A binder for this site on a Flavobacteriaceae 4'-phosphopantetheinyl transferase family protein faced a mixed surface: greasy side chains lay among charged ones, across helices and their connecting loops. Covering such a surface displaces water, which is favorable over hydrocarbon but costly for any polar group left without a partner.

Target sequence: MPLYKTIKPNSYTSIFVWKIEESFDELLENTPLTERSENRLLSMKSELHQRGFLSVRHLLKAAGYNDFDLYYTDNGKPHLKDGNHISITHSFTFSALIISDIEVGIDIEKNREKIKIIQHKFVNFERGFIHEDDD

Starting nanobody: QVQLVETGGGLVQPGGSLRLSCAASGFDISKSRLGWARQVPGKGLEWVSYIIKSGRTLYQDSVKGRFTISRDNAKSTVYLQMNSLKPEDTAVYYCATISYDEETGNLTGSWGQGTQVTVSS

Folding the sequences together gives this model.
Amino acid sequence: MPLYKTIKPNSYTSIFVWKIEESFDELLENTPLTERSENRLLSMKSELHQRGFLSVRHLLKAAGYNDFDLYYTDNGKPHLKDGNHISITHSFTFSALIISDIEVGIDIEKNREKIKIIQHKFVNFERGFIHEDDD
Amino acid sequence: QVQLVETGGGLVQPGGSLRLSCAASGFDISKSRLGWARQVPGKGLEWVSYIIKSGRTLYQDSVKGRFTISRDNAKSTVYLQMNSLKPEDTAVYYCATISYDEETGNLTGSWGQGTQVTVSS
Repeated sequence: MPLYKTIKPNSYTSIFVWKIEESFDELLENTPLTERSENRLLSMKSELHQRGFLSVRHLLKAAGYNDFDLYYTDNGKPHLKDGNHISITHSFTFSALIISDIEVGIDIEKNREKIKIIQHKFVNFERGFIHEDDD
Repeated sequence: QVQLVETGGGLVQPGGSLRLSCAASGFDISKSRLGWARQVPGKGLEWVSYIIKSGRTLYQDSVKGRFTISRDNAKSTVYLQMNSLKPEDTAVYYCATISYDEETGNLTGSWGQGTQVTVSS
């Protein structure tokens, strides 16, 4: 089930979860990408990472955005151009994003049968950055 | 048996053009992801362009707008049209299939022997 779950913890926060079952080709086919995102895909050595990356673009679409609505700070954190707050996480099997008009974070534990979604209190700090060493 | 043979390399002046060809045998290129990679002297191997099964293409930002990957399924051939060549495009260019290991999920591929492209005055 591609779009696996949609959760609205409150009226200003939405969480989208994708179960990654599609091939690289299927995920890429009709997904508009920025030049930065294309370059990142070509530099990745793992198809699992590539599929995770692309599945996040599908989550963006489900939330009413696309890849062109993101920008990144120097530390690699994604931000939405409209000023809403976003946090993105993925594992080998699932990806998730949370969008809110306040600061929020989300994390998926790796190698789990179930997705553990952690909504931390609304502060300036995110937890569970997917690009940290988590092996 | 999968085989890939690149041709079309050579010496060209800056601003010139070359068309690389990759003759494929032993598989159906219409059902494969294929790409061109290059080995710049003294540097690592880098992907230049992909073409996926549906025909959608991806390009490294340094070549986008100048290079075009295409394929002719009837001739079992993949092409790289290289325009507006620069000295930094000098490299050995390889055609490759892009597949993955079912157990690890890592990208793998079969590679040709490569063709030299030299862009120099």

Residues were numbered sequentially along each chain, not by an antibody scheme. Nothing was measured: the structures were predicted, and each effect came from comparing the computed interfaces.

Trial 1 made Lys53Asn in the binder's CDR2, where lysine lay against target Asp25 and hydrogen-bonded to it through the backbone. Following this replacement, predicted binding was reduced. No reliable pose emerged, but the shorter side chain may have covered Asp25 less well.

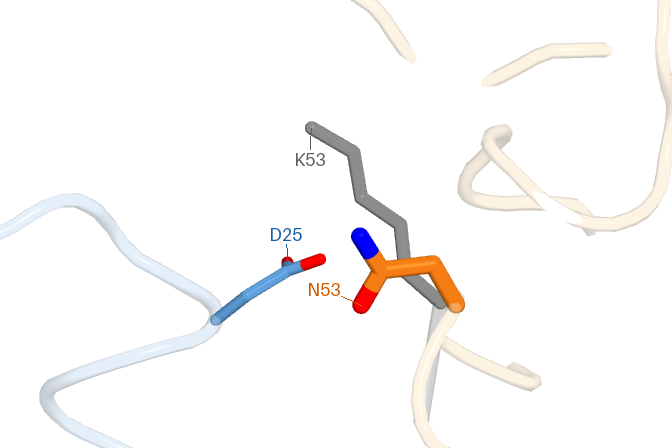
Lys53Asn beside target Asp25, with the old side chain gray, the new one orange and the target blue. The close-ups each come from a single predicted structure, whose polar contacts are dashed; a bond that most other predictions lack is treated as absent in the text.

Trial 2, again from the starting design, was Lys53Asn+Arg56Gln. Binder Arg56 had hydrogen-bonded to the backbone of target Leu28, Glu29 and Thr31. Here the pair lowered modelled binding sharply and left the pose uncertain. The drop exceeded that of Lys53Asn alone, suggesting that glutamine could not reproduce arginine's bonds.

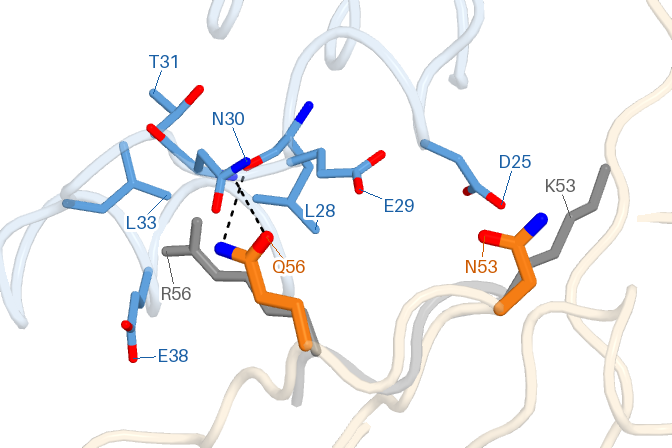
Lys53Asn+Arg56Gln near target Asp25, Leu28, Glu29 and Thr31.

Trial 3 was Ser54Asn+Asn106Asp. Ser54 had rested on target Glu29, while Asn106 in CDR3 only grazed target Lys45 and Ser46. So altered, the nanobody was predicted to bind far less readily. Without a dependable pose, neither replacement could be singled out.

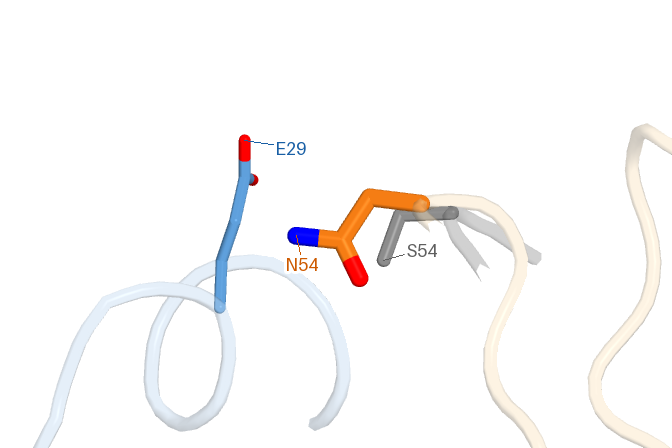
Ser54Asn beside target Glu29.

Trial 4 was Tyr50Leu+Leu107Arg. The tyrosine had touched target Phe24 and Leu42, and the leucine target Glu47. In terms of predicted binding, this was an improvement, and it became the current lead. Leu50 kept only Leu42, Arg107 skimmed the target's Met44 to Glu47 and Gln50, and binder Tyr100 gained target Leu48. A positive charge near Glu47 may have helped, though the replacements were not separated.

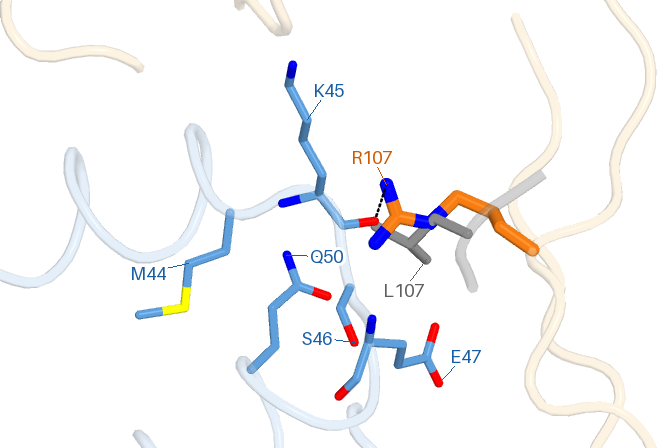
Leu107Arg near target Met44, Lys45, Ser46, Glu47 and Gln50.

Trial 5 was Leu50Met+Ile52Phe. Leu50 had contacted target Leu42, and Ile52 target Phe24, Asp25 and Leu28. What the pair did to computed binding was weaken it greatly. The binder could not be placed reliably, perhaps because an aromatic ring overfilled the space at position 52.

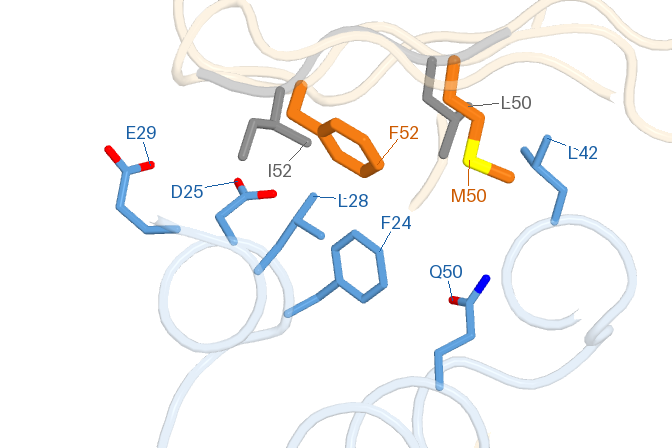
Leu50Met+Ile52Phe among target Phe24, Asp25, Leu28 and Leu42.

Trial 6 made Leu58Ile in CDR2, where leucine met target Leu28, Glu38 and Leu42. Following this replacement, predicted binding was enhanced, and it was carried forward. Isoleucine kept those neighbors and added target Leu41, so its branching probably fitted the patch better. Binder Trp47 picked up target Leu42, binder Ile52 reached target Glu29, and binder Asp61 hydrogen-bonded to target Asn39, although Tyr100 lost its Leu48 contact.

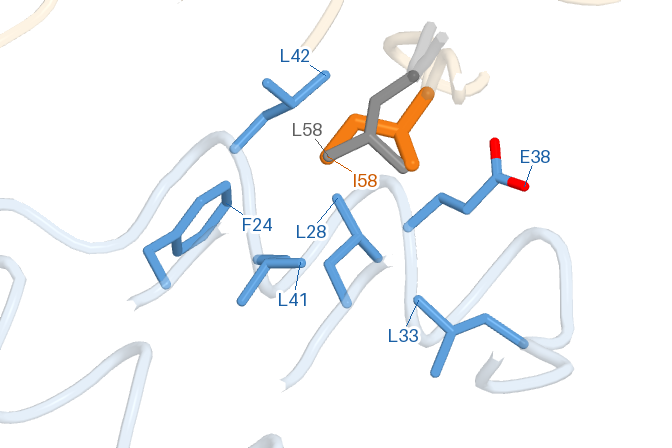
Leu58Ile among target Leu28, Glu38, Leu41 and Leu42.

Trial 7 was Ser32Tyr+Arg107Ile. Ser32 in CDR1 had no lasting contact, while Arg107 by now hydrogen-bonded to the backbone of target Met44. Here the replacements lowered predicted binding steeply. Tyr32 found no partner, Ile107 lay along target Lys45 to Glu47 with a backbone bond to Lys45, and binder Asp61 lost its bond to target Asn39. The new packing apparently did not compensate.

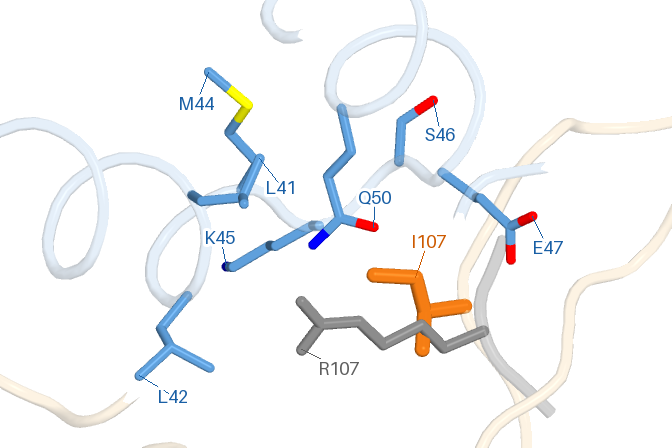
Arg107Ile near target Met44, Lys45, Ser46 and Glu47.

Trial 8 was Arg56Lys+Thr104Arg. Arg56 had held the backbone of target Leu28, Glu29 and Thr31, whereas Thr104 had no steady partner. With both replacements, the nanobody was expected to bind about as before, and the current lead stayed. Lys56 still touched Leu28 and bonded only to Thr31, while Arg104 remained free. Binder Glu102 gained a salt bridge to target Arg51 and binder Arg107 met target Glu47, possibly offsetting the lost bonds.

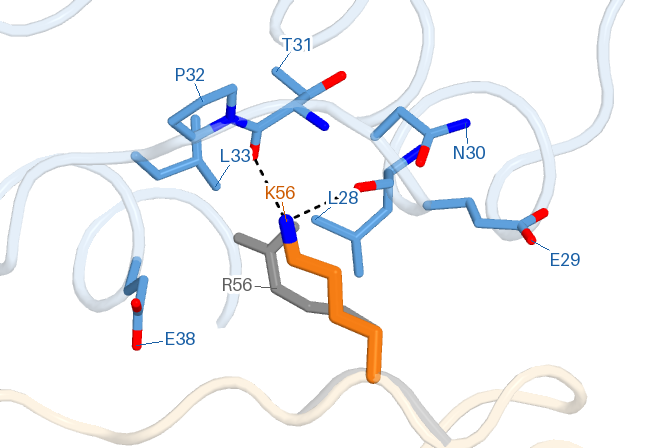
Arg56Lys near target Leu28, Glu29 and Thr31.

Trial 9 made Asn106Asp alone, at a binder position without lasting contact. In terms of modelled binding, it was neither a gain nor a loss, and it was not kept. Aspartate likewise engaged nothing. This pointed to Ser54Asn as the likelier problem in trial 3, although the background had changed.

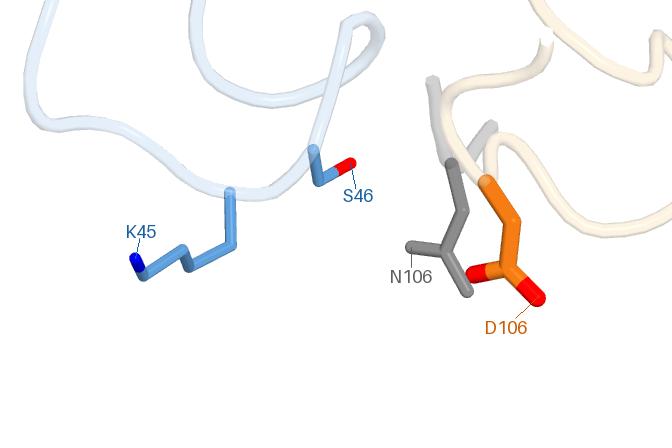
Asn106Asp near target Lys45 and Ser46.

Trial 10 was Leu50Val+Gly105Leu. In the current lead, Leu50 touched target Phe24 and Leu42, and Gly105 merely brushed target Ser46 and Glu47. What the pair did to predicted binding was strengthen it, and both were kept. Val50 retained Leu42, and Leu105 reached target Leu48, plausibly burying more hydrocarbon. The Glu102 and Arg107 contacts of trial 8 also appeared. Neither replacement could be credited alone.

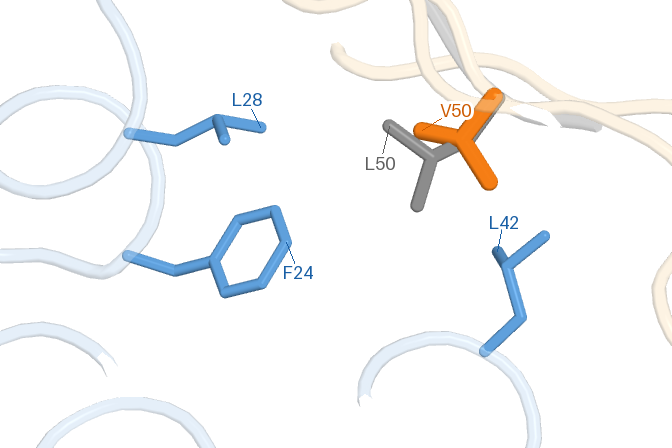
Leu50Val near target Phe24, Leu28 and Leu42.

Trial 11 was Ile58His+Tyr100Trp. Ile58 had sat among target Leu28, Glu38, Leu41 and Leu42, and Tyr100 against target Glu47 and Leu48. Following these replacements, computed binding was greatly reduced, with no trustworthy pose. A polar ring among leucines or tryptophan's bulk could have been responsible.

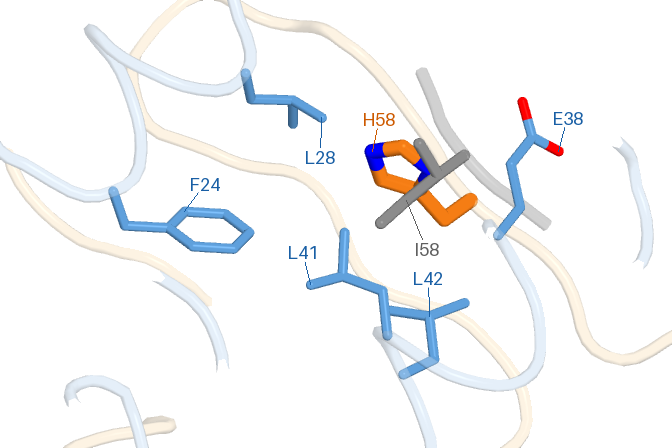
Ile58His among target Leu28, Glu38, Leu41 and Leu42.

Trial 12 made Arg107Ile alone. The arginine had bonded to the backbone of target Met44 and Lys45 and leaned on Lys45 and Glu47. Here the replacement lowered predicted binding sharply. Isoleucine touched target Lys45 and Ser46 and made a backbone bond to Lys45, but the binder lost Asp61's bond to Asn39 and Glu102's salt bridge. This target loop seemed to prefer a long, positively charged hydrogen-bond donor, which could also explain trial 7.

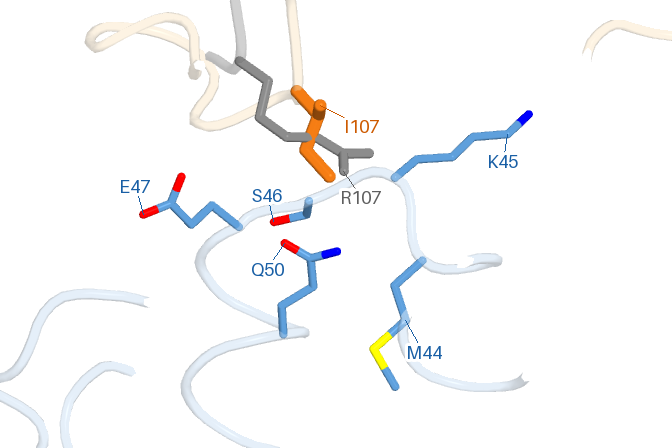
Arg107Ile beside target Met44, Lys45, Ser46 and Glu47.

Trial 13 was Tyr100Phe+Arg107Pro. The tyrosine had covered target Glu47 and Leu48, and the arginine had held the adjacent loop. Carrying both, the nanobody was predicted to bind much less readily, and its placement was uncertain. Proline cannot donate hydrogen bonds, a likely handicap here, though the missing tyrosine hydroxyl may also have mattered.

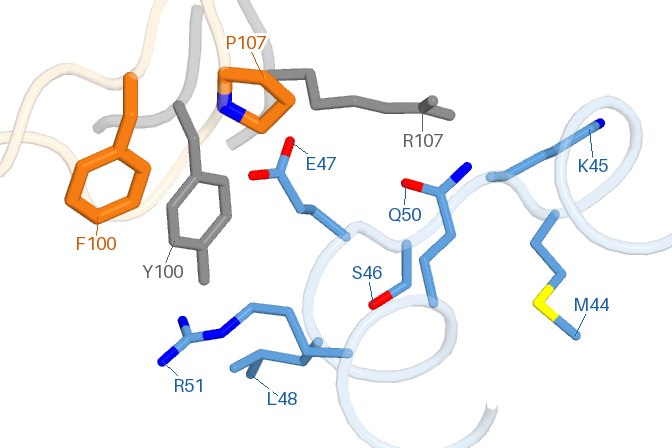
Tyr100Phe+Arg107Pro laid onto the earlier pose, near target Met44, Lys45, Glu47 and Leu48.

Trial 14 was Lys53His+Ile58Asn. The backbone of Lys53 had bonded to target Asp25, and Ile58 had occupied the target's leucine patch. In terms of predicted binding, this was a large step backward. No convincing pose formed; as in trial 11, a polar residue at position 58 was one plausible cause.

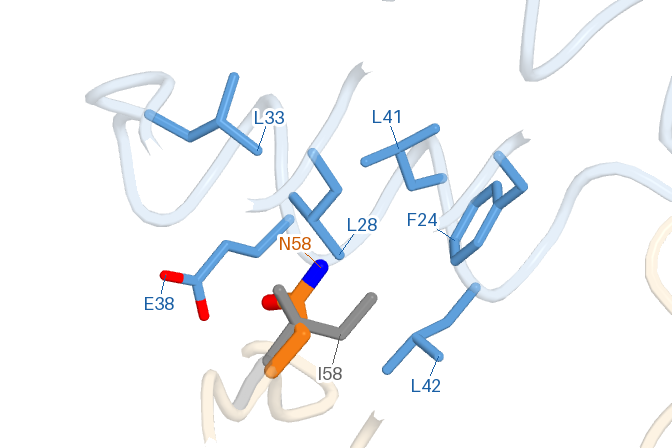
Ile58Asn laid onto the earlier pose, among target Leu28, Glu38, Leu41 and Leu42.

Trial 15 was Arg56Ser+Arg107Trp. Both arginines had bonded to target backbone, around Glu29 and Met44 respectively. What the pair did to modelled binding was weaken it severely, leaving the pose unresolved. Presumably neither new side chain could supply the bonds of a guanidinium group.

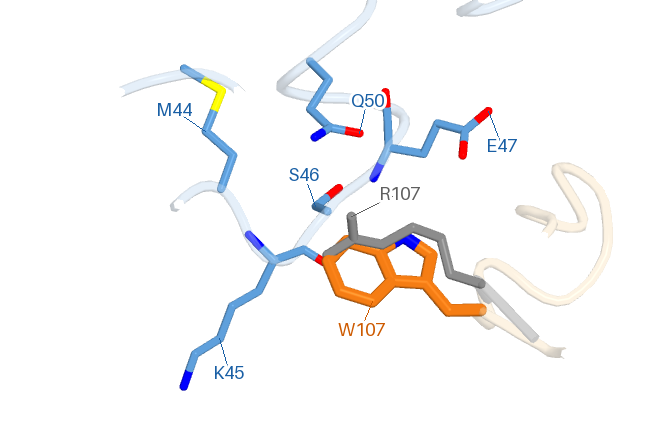
Arg107Trp laid onto the earlier pose, near target Met44, Lys45 and Glu47.

Trial 16 was Ile52Trp+Tyr59Arg. Ile52 had nestled against target Phe24, Asp25, Leu28 and Glu29, and the backbone of Tyr59 had bonded to target Glu38. Following these replacements, predicted binding was much reduced, without a reliable pose. Crowding at position 52 would fit trial 5 too, but neither trial isolated it.

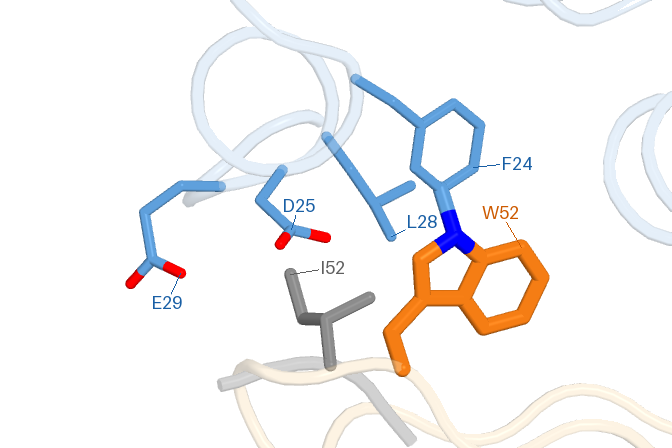
Ile52Trp among target Phe24, Asp25, Leu28 and Glu29.

Trial 17 was Arg56Leu+Leu105Arg. Arg56 had gripped the backbone of target Leu28, Glu29 and Thr31, and Leu105 had touched target Leu48. Here the exchange lowered computed binding heavily. The pose was indeterminate, but hydrocarbon facing carbonyls and a charge facing leucine were both likely mismatches.

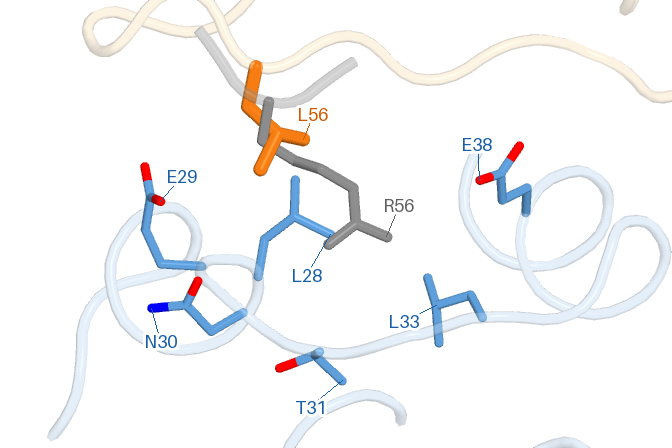
Arg56Leu near target Leu28, Glu29 and Thr31.

Trial 18 was Arg33Glu+Ile52Leu. Arg33 in CDR1 had lain on target Phe24 and formed salt bridges with target Asp25 and Glu47; Ile52 had shared Phe24 and Asp25 and also touched Leu28 and Glu29. So changed, the nanobody was predicted to bind far less readily, with no settled pose. Repulsion between Glu33 and the target's acids was a likely cause, though Ile52Leu may have contributed.

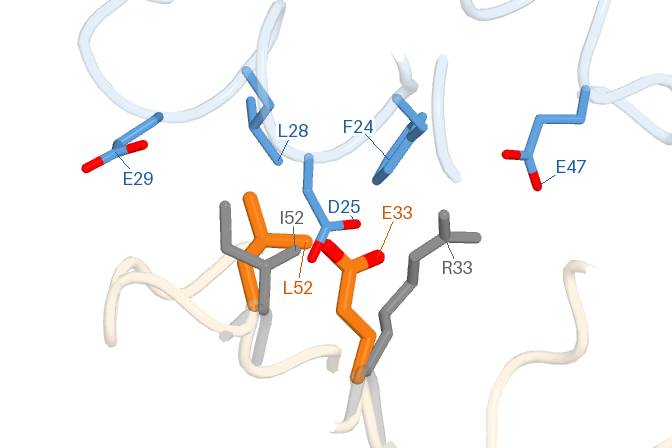
Arg33Glu+Ile52Leu laid onto the earlier pose, near target Phe24, Asp25 and Glu47.

The best design was that of trial 10, carrying Tyr50Val+Leu58Ile+Gly105Leu+Leu107Arg relative to the start. Its interface was confidently modelled, and its predicted binding was far better than the starting design's.

Final sequence: QVQLVETGGGLVQPGGSLRLSCAASGFDISKSRLGWARQVPGKGLEWVSVIIKSGRTIYQDSVKGRFTISRDNAKSTVYLQMNSLKPEDTAVYYCATISYDEETLNRTGSWGQGTQVTVSS

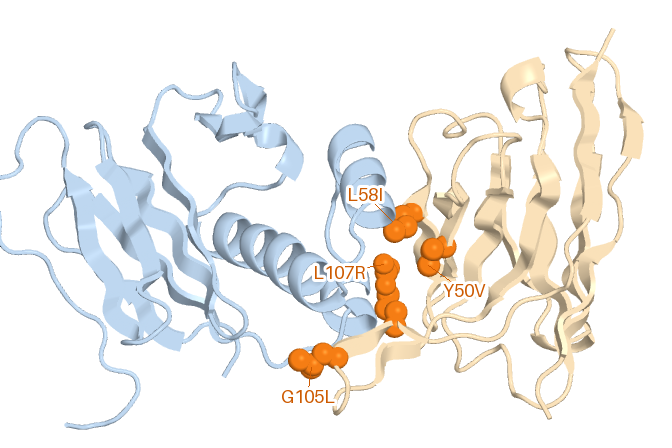
The whole final complex, with the target pale blue, the binder pale orange and side chains that differ from the start as orange spheres.

For this target, the predictions favored compact aliphatic side chains over the hydrophobic surface: binder Val50, Ile52 and Ile58 across target Phe24, Leu28, Leu41 and Leu42, with binder Leu105 joining Tyr100 on target Leu48. Around these they favored long, positive donors: binder Arg33 for target Asp25 and Glu47, Arg56 for the target backbone from Leu28 to Thr31, and Arg107 for that of Met44 and Lys45. Lysine appeared tolerable at position 56. Binder Asp61, Lys64 and Glu102 added polar links to target Asn39, Glu38 and Arg51, respectively. Single replacements supported isoleucine over leucine at 58, arginine over isoleucine at 107, and lysine over asparagine at 53. On the weaker evidence of paired replacements, the predictions disfavored aromatic bulk at 52, asparagine at 54, uncharged residues at 56, polar ones at 58 and an acid at 33.